Mutating a minibinder against a Spirosoma DUF3575 domain-containing protein

The target was a DUF3575 domain-containing protein from Spirosoma.

Target sequence: MWKSLFLLLLLPGLSQAQDSTRAINYLEKSVWRLEFFGPGVINESRLGQKTTFVSQLRFVYSGAFEQTKTMGVTEQRSAFKIYPQLSVAGRYFYNFERRLAKGKSTRYNSGNYVTAKLLYTLPSVIERSSGGLEAPNVQGTAIQGMWGFQRTYRKNFYLNLEVGLGLRSYTSYPLYLPSYFTLGYTFPKRS

Starting binder: RKVKVRVYPFPSPFFFGWVVVVDTDDPSVDVKDVPPNTIVIIRNRRDDDDDDVERLRVYFVPN

Computed backbone of the complex, before any changes:
């Protein structure tokens, strides 16, 4: 069962990547990255000359802490929840031609982009609490429109920054200003 | 009963967010729904002659 699902999903993507080779290709066909401070895993796949599709799985968390002093007695309570978060995104890179003209690296899709993201935070997989305190629930969906840049350096160290606007379904405050700073590793391309 | 709310921007190199500080003497005050990218700090202190209760509660919600 599992092998059939995985094989069927992969084959069409490889064919589409081959069809795009007739144009100027600034982008790698497929790039895998590890994110350190989720942790998380990222795939970035070429869709066109300057566009990619990004899939990501990361862990996110919420927390709460309480301290109460009553009649000189101090009590402390804490709670946290850890959630898997899936996301998909489209990225449009707008500065490859400029970077190449200036002699700057485009290694492993290093460039600046705009992106639209759909995020789904799954039910928590780890919950810990003391004294009945509960961490906020962040399970739900979000959409984001962001500007960002990414770089892969000579030791395949990965750096990414994104800022933008988002809408969340799981809060009374749906509009927000998400930002991400990612340190990670870009897995080397196989020869 | 008094409730004072202060909101501070929290720009950092990694994210832009908010710190919300709520000072109150009402023990029922809490935040039902925490905004994203926000640290909410609720400081509850009753200043009466036969009661000595202080409560600090902090919530965090990610991007």
């Amino acid at each position: 069962m599992w092998k059939s699902l995985f094989l069927l999903l992969l084959l069409p993507g490889l064919s589409q990547a081959q069809d795009s080779t007739r144009a100027i290709n600034y982008l790698e066909k497929s790039v895998w990255r590890l994110e350190f401070f989720g942790p998380g895993v990222i795939n970035e796949s070429r869709l066109g000359q300057k566009t990619t599709f990004v899939s990501q799985l990361r862990f996110v968390y919420s927390g709460a802490f309480e301290q109460t002093k009553t009649m000189g007695v101090t009590e402390q309570r804490s709670a946290f929840k850890i959630y898997p978060q899936l996301s998909v995104a489209g990225r449009y890179f707008y500065n490859f031609e400029r970077r190449l003209a200036k002699g700057k690296s485009t290694r492993y899709n290093s460039g600046n982009y705009v992106t639209a993201k759909l995020l789904y935070t799954l039910p928590s997989v780890i919950e810990r609490s003391s004294g009945g305190l509960e961490a906020p629930n962040v399970q739900g969906t979000a959409i984001q429109g962001m500007w960002g840049f990414q770089r892969t350096y000579r030791k395949n160290f990965y750096l990414n920054l994104e800022v933008g606007l988002g809408l969340r379904s799981y809060t009374s405050y749906p509009l927000y200003l998400p930002s991400y700073f990612t340190l990670g590793y870009t897995f080397p391309k196989r020869s | 009963r008094k409730v004072k709310v202060r909101v501070y921007p929290f720009p950092s190199p990694f994210f832009f967010g908010w710190v919300v500080v709520v000072d109150t003497d009402d023990p029922s005050v809490d935040v039902k729904d925490v905004p994203p990218n926000t640290i909410v700090i609720i400081r509850n202190r009753r200043d009466d002659d036969d009661d000595d209760v202080e409560r600090l509660r902090v919530y965090f919600v990610p991007n």

Every structure and every effect on binding described here was computed, not measured in an experiment.

1. With D51N, predicted affinity for the target rose above that of the starting design, and this mutant became the current lead. Position 51, in the binder's fourth strand, only grazed target Met71 as either Asp or Asn. Elsewhere, binder Pro36 gained a contact with target Thr171. The mutation removed a charge while keeping the side chain's size, but the local contacts did not explain the gain.

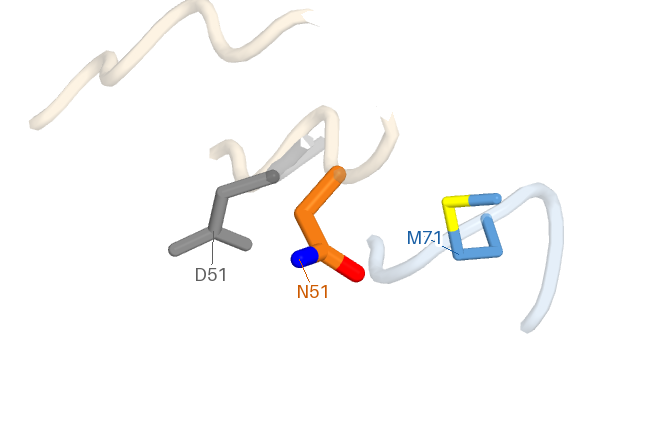
D51N near target Met71, with the old binder overlaid on the new pose, the old side chain gray, the new one orange and target residues blue. These views use one predicted model apiece and draw its polar contacts as dashes; the description keeps to bonds found in a majority of the models.

2. Modelled binding after P62K was better than that of the current lead, and the mutation was carried forward. Binder Pro62, at the end of the fourth strand, had rested against target Val60, Tyr61, Ser62 and Val138. Lys62 kept the Tyr61 contact, paired with that residue's backbone and hydrogen-bonded to the backbone of target Phe37. Proline has no amide hydrogen, so replacing it probably extended the strand pairing, outweighing the nearby like charge of target Arg58. Binder Asp33 also traded target Ser172 for a salt bridge with Arg168.

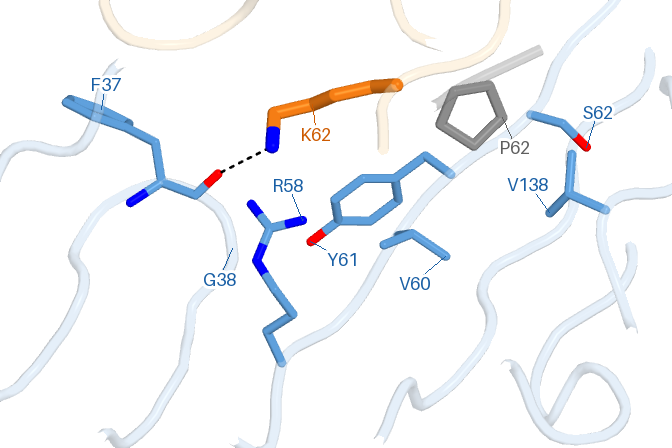
P62K with target Phe37, Gly38, Arg58, Val60, Tyr61, Ser62 and Val138.

3. After F60I/V61E/N63D, the binder was predicted to hold the target more loosely than the current lead did. Binder Ile60 kept its backbone pairing with target Gly63 but lost Ser62. Glu61 gave up valine's contact with target Pro136 and formed a salt bridge with Arg168, which binder Asp33 lost. The terminal Asp63 added a hydrogen bond to target Tyr180. The new polar bonds may not have repaid the lost packing, though no single mutation could be blamed.

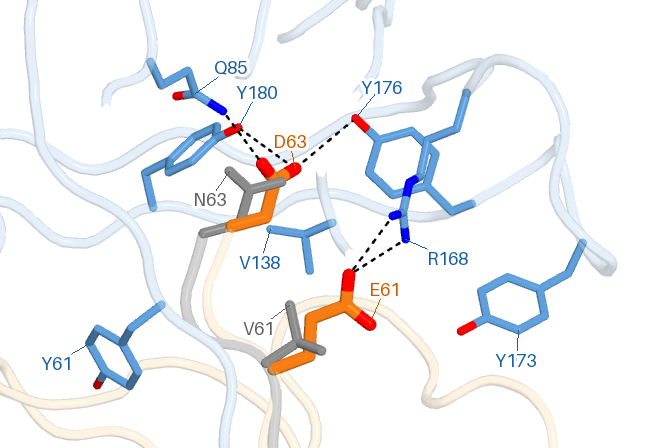
N63D and V61E with target Tyr61, Gln85, Val138, Arg168, Tyr173, Tyr176 and Tyr180.

4. With N63Q, affinity was expected to stay put, and the lead was unchanged. Binder Asn63 had hydrogen-bonded to target Arg58 and Gln85, whereas the longer Gln63 touched Val60 and bonded to Tyr180. The chain end seemed able to exchange one set of partners for another at little cost.

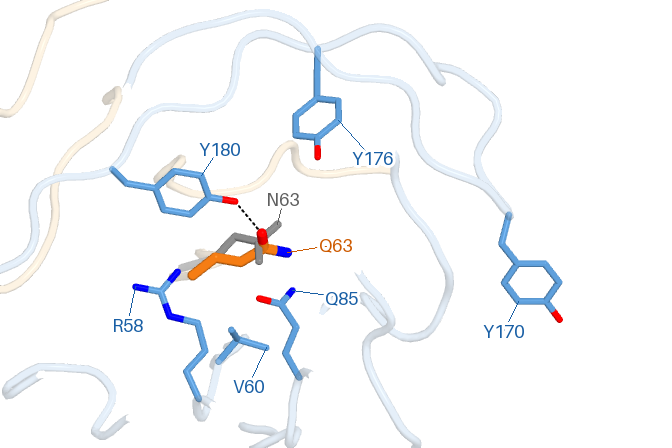
N63Q with target Arg58, Val60, Gln85, Tyr170, Tyr176 and Tyr180.

5. Computed binding after V58I was on par with that of the current lead, so valine stayed. Both residues paired through the binder's fourth-strand backbone with target Phe65, and isoleucine also leaned against that residue. Both are beta-branched and suit a strand, and the extra methyl group apparently added little.

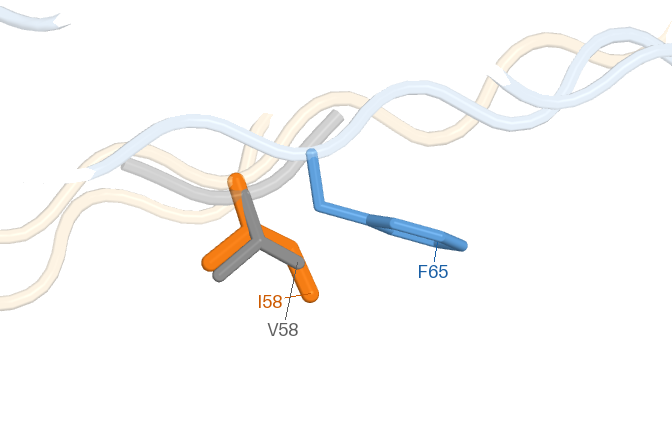
V58I beside target Phe65.

6. After Y59D, the modelled binder held on far more loosely than the current lead. The fourth-strand Tyr59 had lain against target Ala64 and Pro136, while Asp59 reached only Pro136. Binder Asp33 lost its salt bridge, and new polar bonds from binder Arg55 and Asn63 did not compensate. A short, charged side chain was probably a poor cover for this nonpolar patch, and aspartate also tends to disfavor strands.

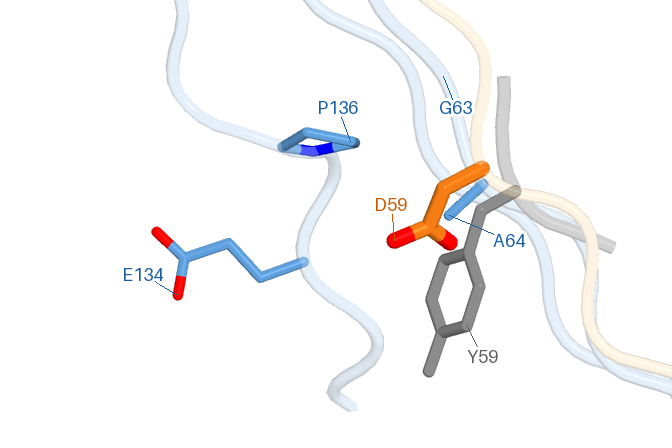
Y59D with target Gly63, Ala64, Glu134 and Pro136.

7. With F16P, predicted affinity fell. Phe16, in a binder loop, had touched target Leu161, Ser179 and Phe181 and made a backbone hydrogen bond to Ser179. Pro16 kept no steady contact, and neighboring Phe14 came away from target Phe37. Proline restricts the backbone and cannot donate a hydrogen bond, either of which could have unseated the loop.

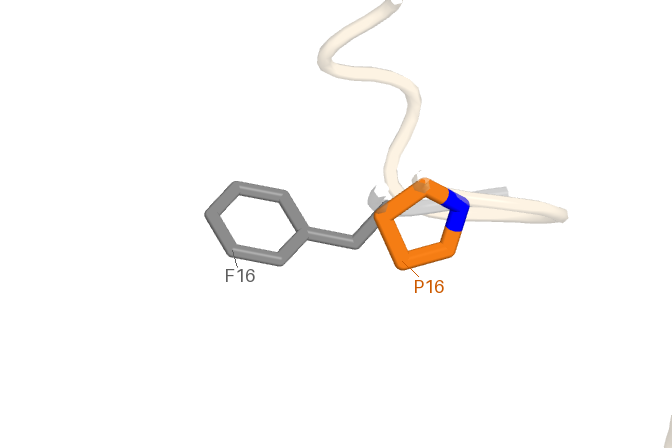
F16P with the old binder overlaid on the new pose and no target residue near enough to draw.

8. Binding after F16L was computed to match that of the current lead, which kept its phenylalanine. Binder Leu16 lost the packing against target Leu161, Ser179 and Phe181 but preserved the backbone hydrogen bond to Ser179. Set beside the proline mutant, this suggested that the backbone at position 16 mattered more than the aromatic ring.

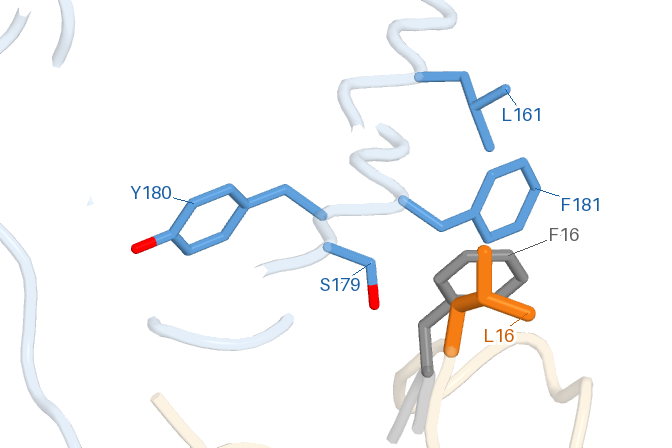
F16L with target Leu161, Ser179, Tyr180 and Phe181.

9. After E54Q, the binder was predicted to grip about as tightly as the current lead, and the mutation was not kept. Glu54 and Gln54 both paired with target Lys69 through the fourth-strand backbone. The glutamate had made no salt bridge to that lysine, which probably explained why its charge was dispensable.

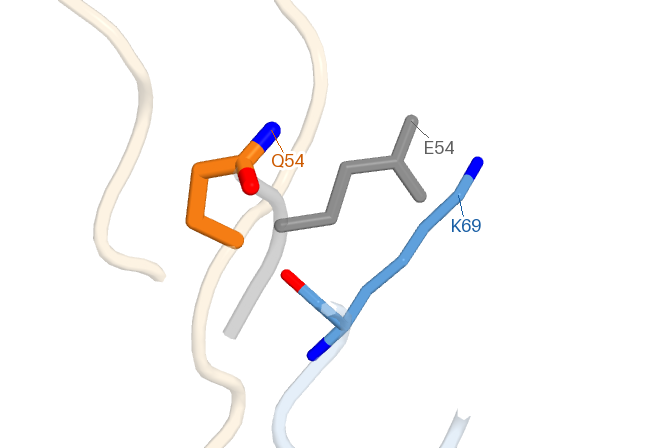
E54Q beside target Lys69.

10. With F14Q/P36L/V58L, computed affinity dropped sharply. Binder Gln14 still touched target Phe37, and Leu58 still paired with Phe65. In the loop before the third strand, binder Leu36 kept target Tyr176 but exchanged Arg168 for Val138 and Tyr170, while binder Asp33 lost its salt bridge. A polar group against Phe37, a reshaped loop or the loss of beta-branching could each have contributed, but the contacts did not account for so large a drop.

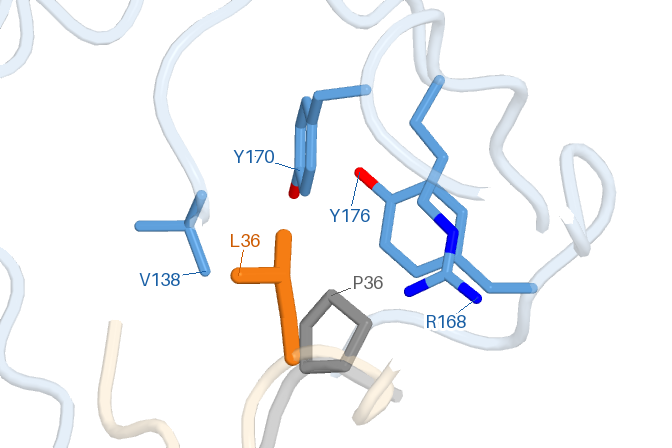
P36L with target Val138, Arg168, Tyr170 and Tyr176.

11. Predicted binding after P13F/P36Q/R46Y was better than that of the current lead, and all three mutations were carried forward. In the binder's loops, Phe13 met target Leu183 where proline had met Phe181, and Gln36 stretched along target Tyr176, Pro178 and Tyr180 to hydrogen-bond with the Ser179 backbone. Position 46, in the third strand, had no steady contact before or after. Binder Val34 gained a backbone bond to target Arg168 as Asp33 lost its salt bridge. Glutamine's reach and polar tip seemed well suited to this site, though the gain belonged to the set.

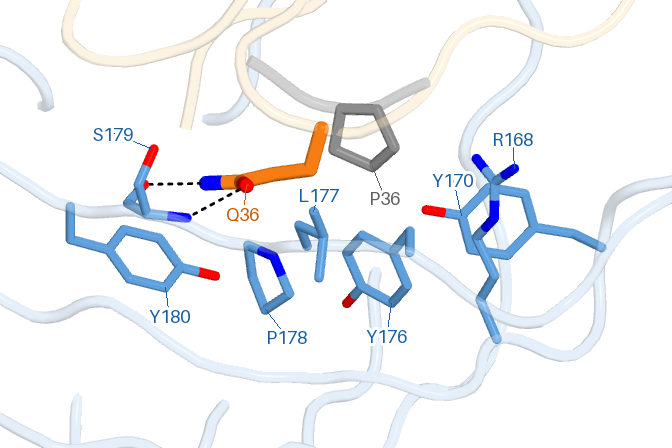
P36Q with target Arg168, Tyr170, Tyr176, Leu177, Pro178, Ser179 and Tyr180.

12. After D33E/N37T/F60H, the binder was expected to hold on far more loosely than the current lead. Binder Glu33 stayed bonded to the target loop at Thr171 and Ser172 but left Tyr173. At the start of the third strand, Thr37 lost asparagine's hydrogen bond to the target Ser179 backbone. His60 kept its backbone pairing and target Tyr61 but no longer lay against Ser62 and Gly63. The losses at binder positions 37 and 60 were plausible causes, though neither was tested alone.

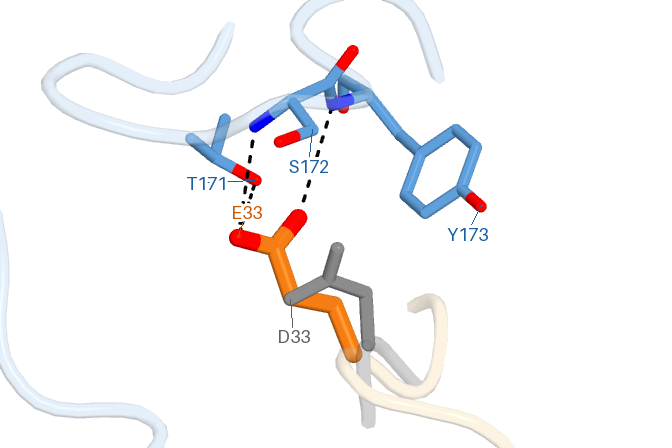
D33E with target Thr171, Ser172 and Tyr173.

13. With F13D/Y59M/K62L, modelled affinity decreased. Binder Asp13 lost the contact with target Leu183, and Met59 kept Ala64 but not Pro136. Leu62 preserved the backbone pairing with target Tyr61, but lost the packing there and had no polar tip for the Phe37 backbone. Each mutation gave up a contact, so the cost may have been shared.

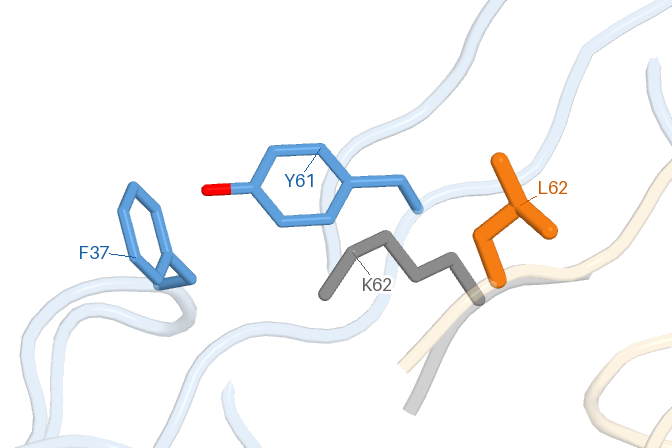
K62L with target Phe37 and Tyr61.

14. Computed binding after Q36G was worse than that of the current lead. Binder Gly36 only brushed target Arg168, giving up glutamine's contacts with Tyr176, Pro178 and Tyr180 and its bond to Ser179. Binder Val34 also lost its bond to Arg168. This single mutation supported a role for the Gln36 side chain, although glycine may also have loosened the loop.

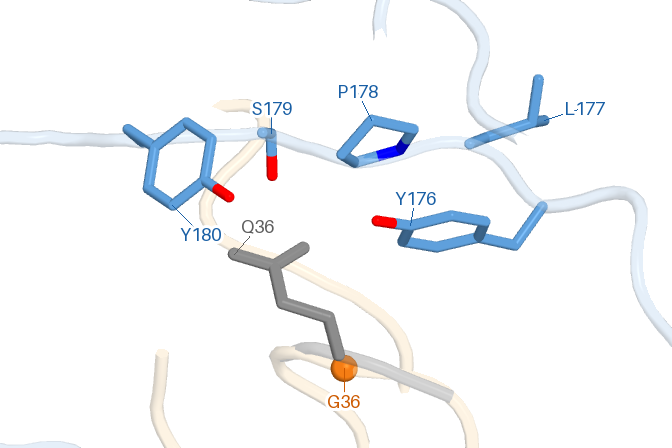
Q36G with target Tyr176, Leu177, Pro178, Ser179 and Tyr180.

15. After N51F, the binder's predicted grip was far weaker than that of the current lead. Binder Asn51 by then nestled against target Thr70 and Met71, whereas Phe51 touched only Met71. Farther off, binder Phe14 left target Phe37, and binder Phe16 exchanged Leu161 and Phe181 for Leu177. The bulky ring may have shifted the binder's seating, since the local change seemed too small to explain the result.

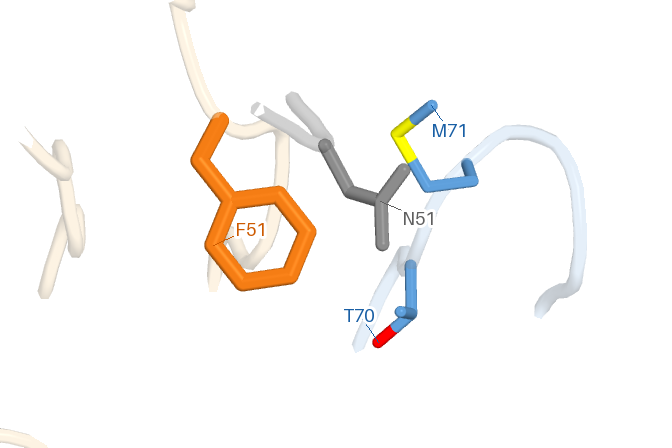
N51F with target Thr70 and Met71.

16. With V58I, now on the newer lead, predicted affinity again stayed put. Binder Ile58 kept the backbone pairing with target Phe65 and added the same side-chain contact as before. The backbone again appeared to do the work, and valine was retained.

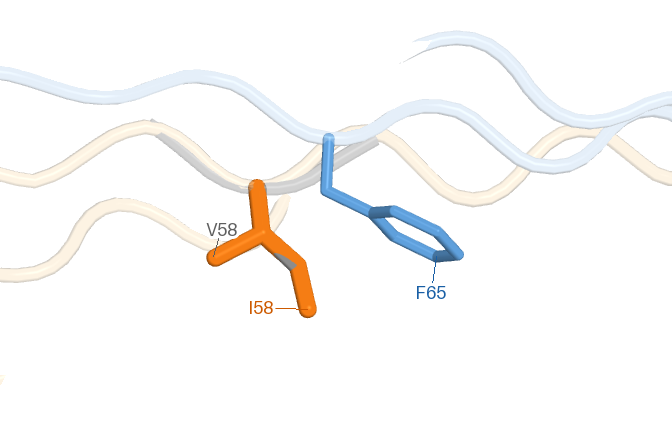
V58I and its neighbor on the target, Phe65.

17. Modelled binding after K32D was level with that of the current lead, so the mutation was dropped. Lys32, in a binder loop, had no steady partner, and Asp32 only skimmed target Tyr173. Target Arg168 regained its salt bridge with binder Asp33 and lost its bond to binder Val34. Position 32 was probably too peripheral for a charge reversal to matter.

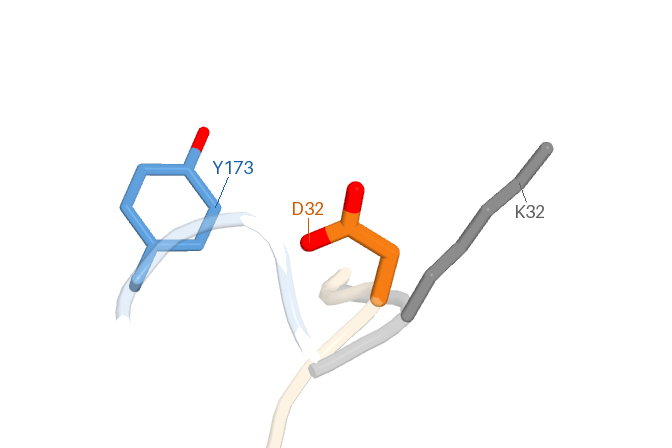
K32D near target Tyr173.

18. After D33L/N51E/R55E, the binder was computed to hold on about as tightly as the current lead, which stayed in place. Binder Leu33 lost the bond to target Ser172 but lay against Arg168 and Tyr173, and Glu51 kept both Thr70 and Met71. In the fourth strand, Glu55 left target Glu66, as like charges might, and binder Arg57 lost its salt bridge there while binder Tyr59 gained a hydrogen bond. The mutations were either individually tolerated or offset one another.

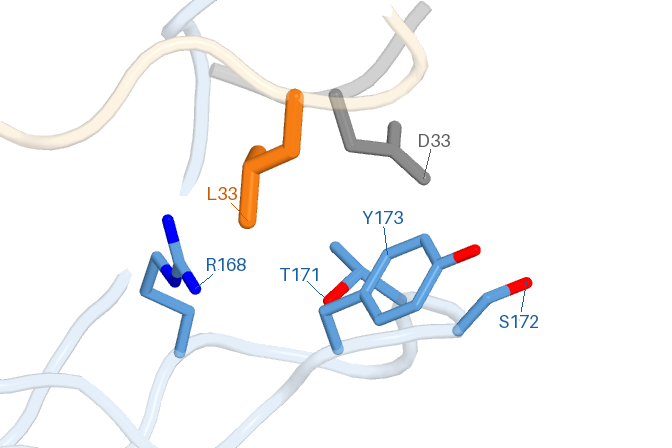
D33L with target Arg168, Thr171, Ser172 and Tyr173.

The best design overall was mutant 11, which carried P13F/P36Q/R46Y/D51N/P62K. It had a confidently modelled interface and was predicted to bind far better than the starting design.

Final binder: RKVKVRVYPFPSFFFFGWVVVVDTDDPSVDVKDVPQNTIVIIRNRYDDDDNDVERLRVYFVKN

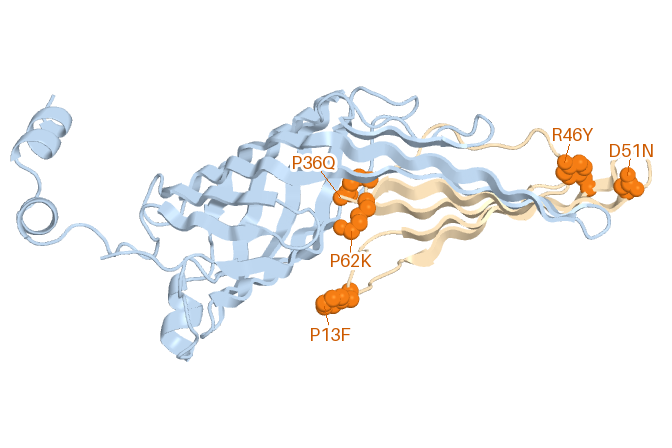
The final complex, with the target pale blue, the binder pale orange and the side chains that differ from the start as orange spheres.

For this target, the predictions favored a binder strand paired backbone to backbone with the target strand from Tyr61 to Lys69, through binder positions 54, 56, 58, 60 and 62. Lysine outperformed proline at 62, where it could both pair and reach the target Phe37 backbone. Tyrosine was preferred to aspartate at 59, over target Ala64 and Pro136. Phe60 and Val61 also looked worth keeping, though they were changed only in combinations. At 51, small, neutral asparagine did best, while glutamate was tolerated in one combination.

The predictions also favored loop contacts around target Ser179: an available backbone at binder position 16, a long polar side chain such as glutamine at 36, and probably asparagine at 37. Aromatic residues at binder positions 13 and 14 suited target Leu183 and Phe37, again on evidence from combined mutations. Positions 32, 54, 58 and 63 accepted the single substitutions tried without benefit, and the salt bridge to target Arg168 appeared optional. The substitutions to avoid were proline at 16, glycine at 36, a bulky ring at 51 and a short acidic side chain at 59.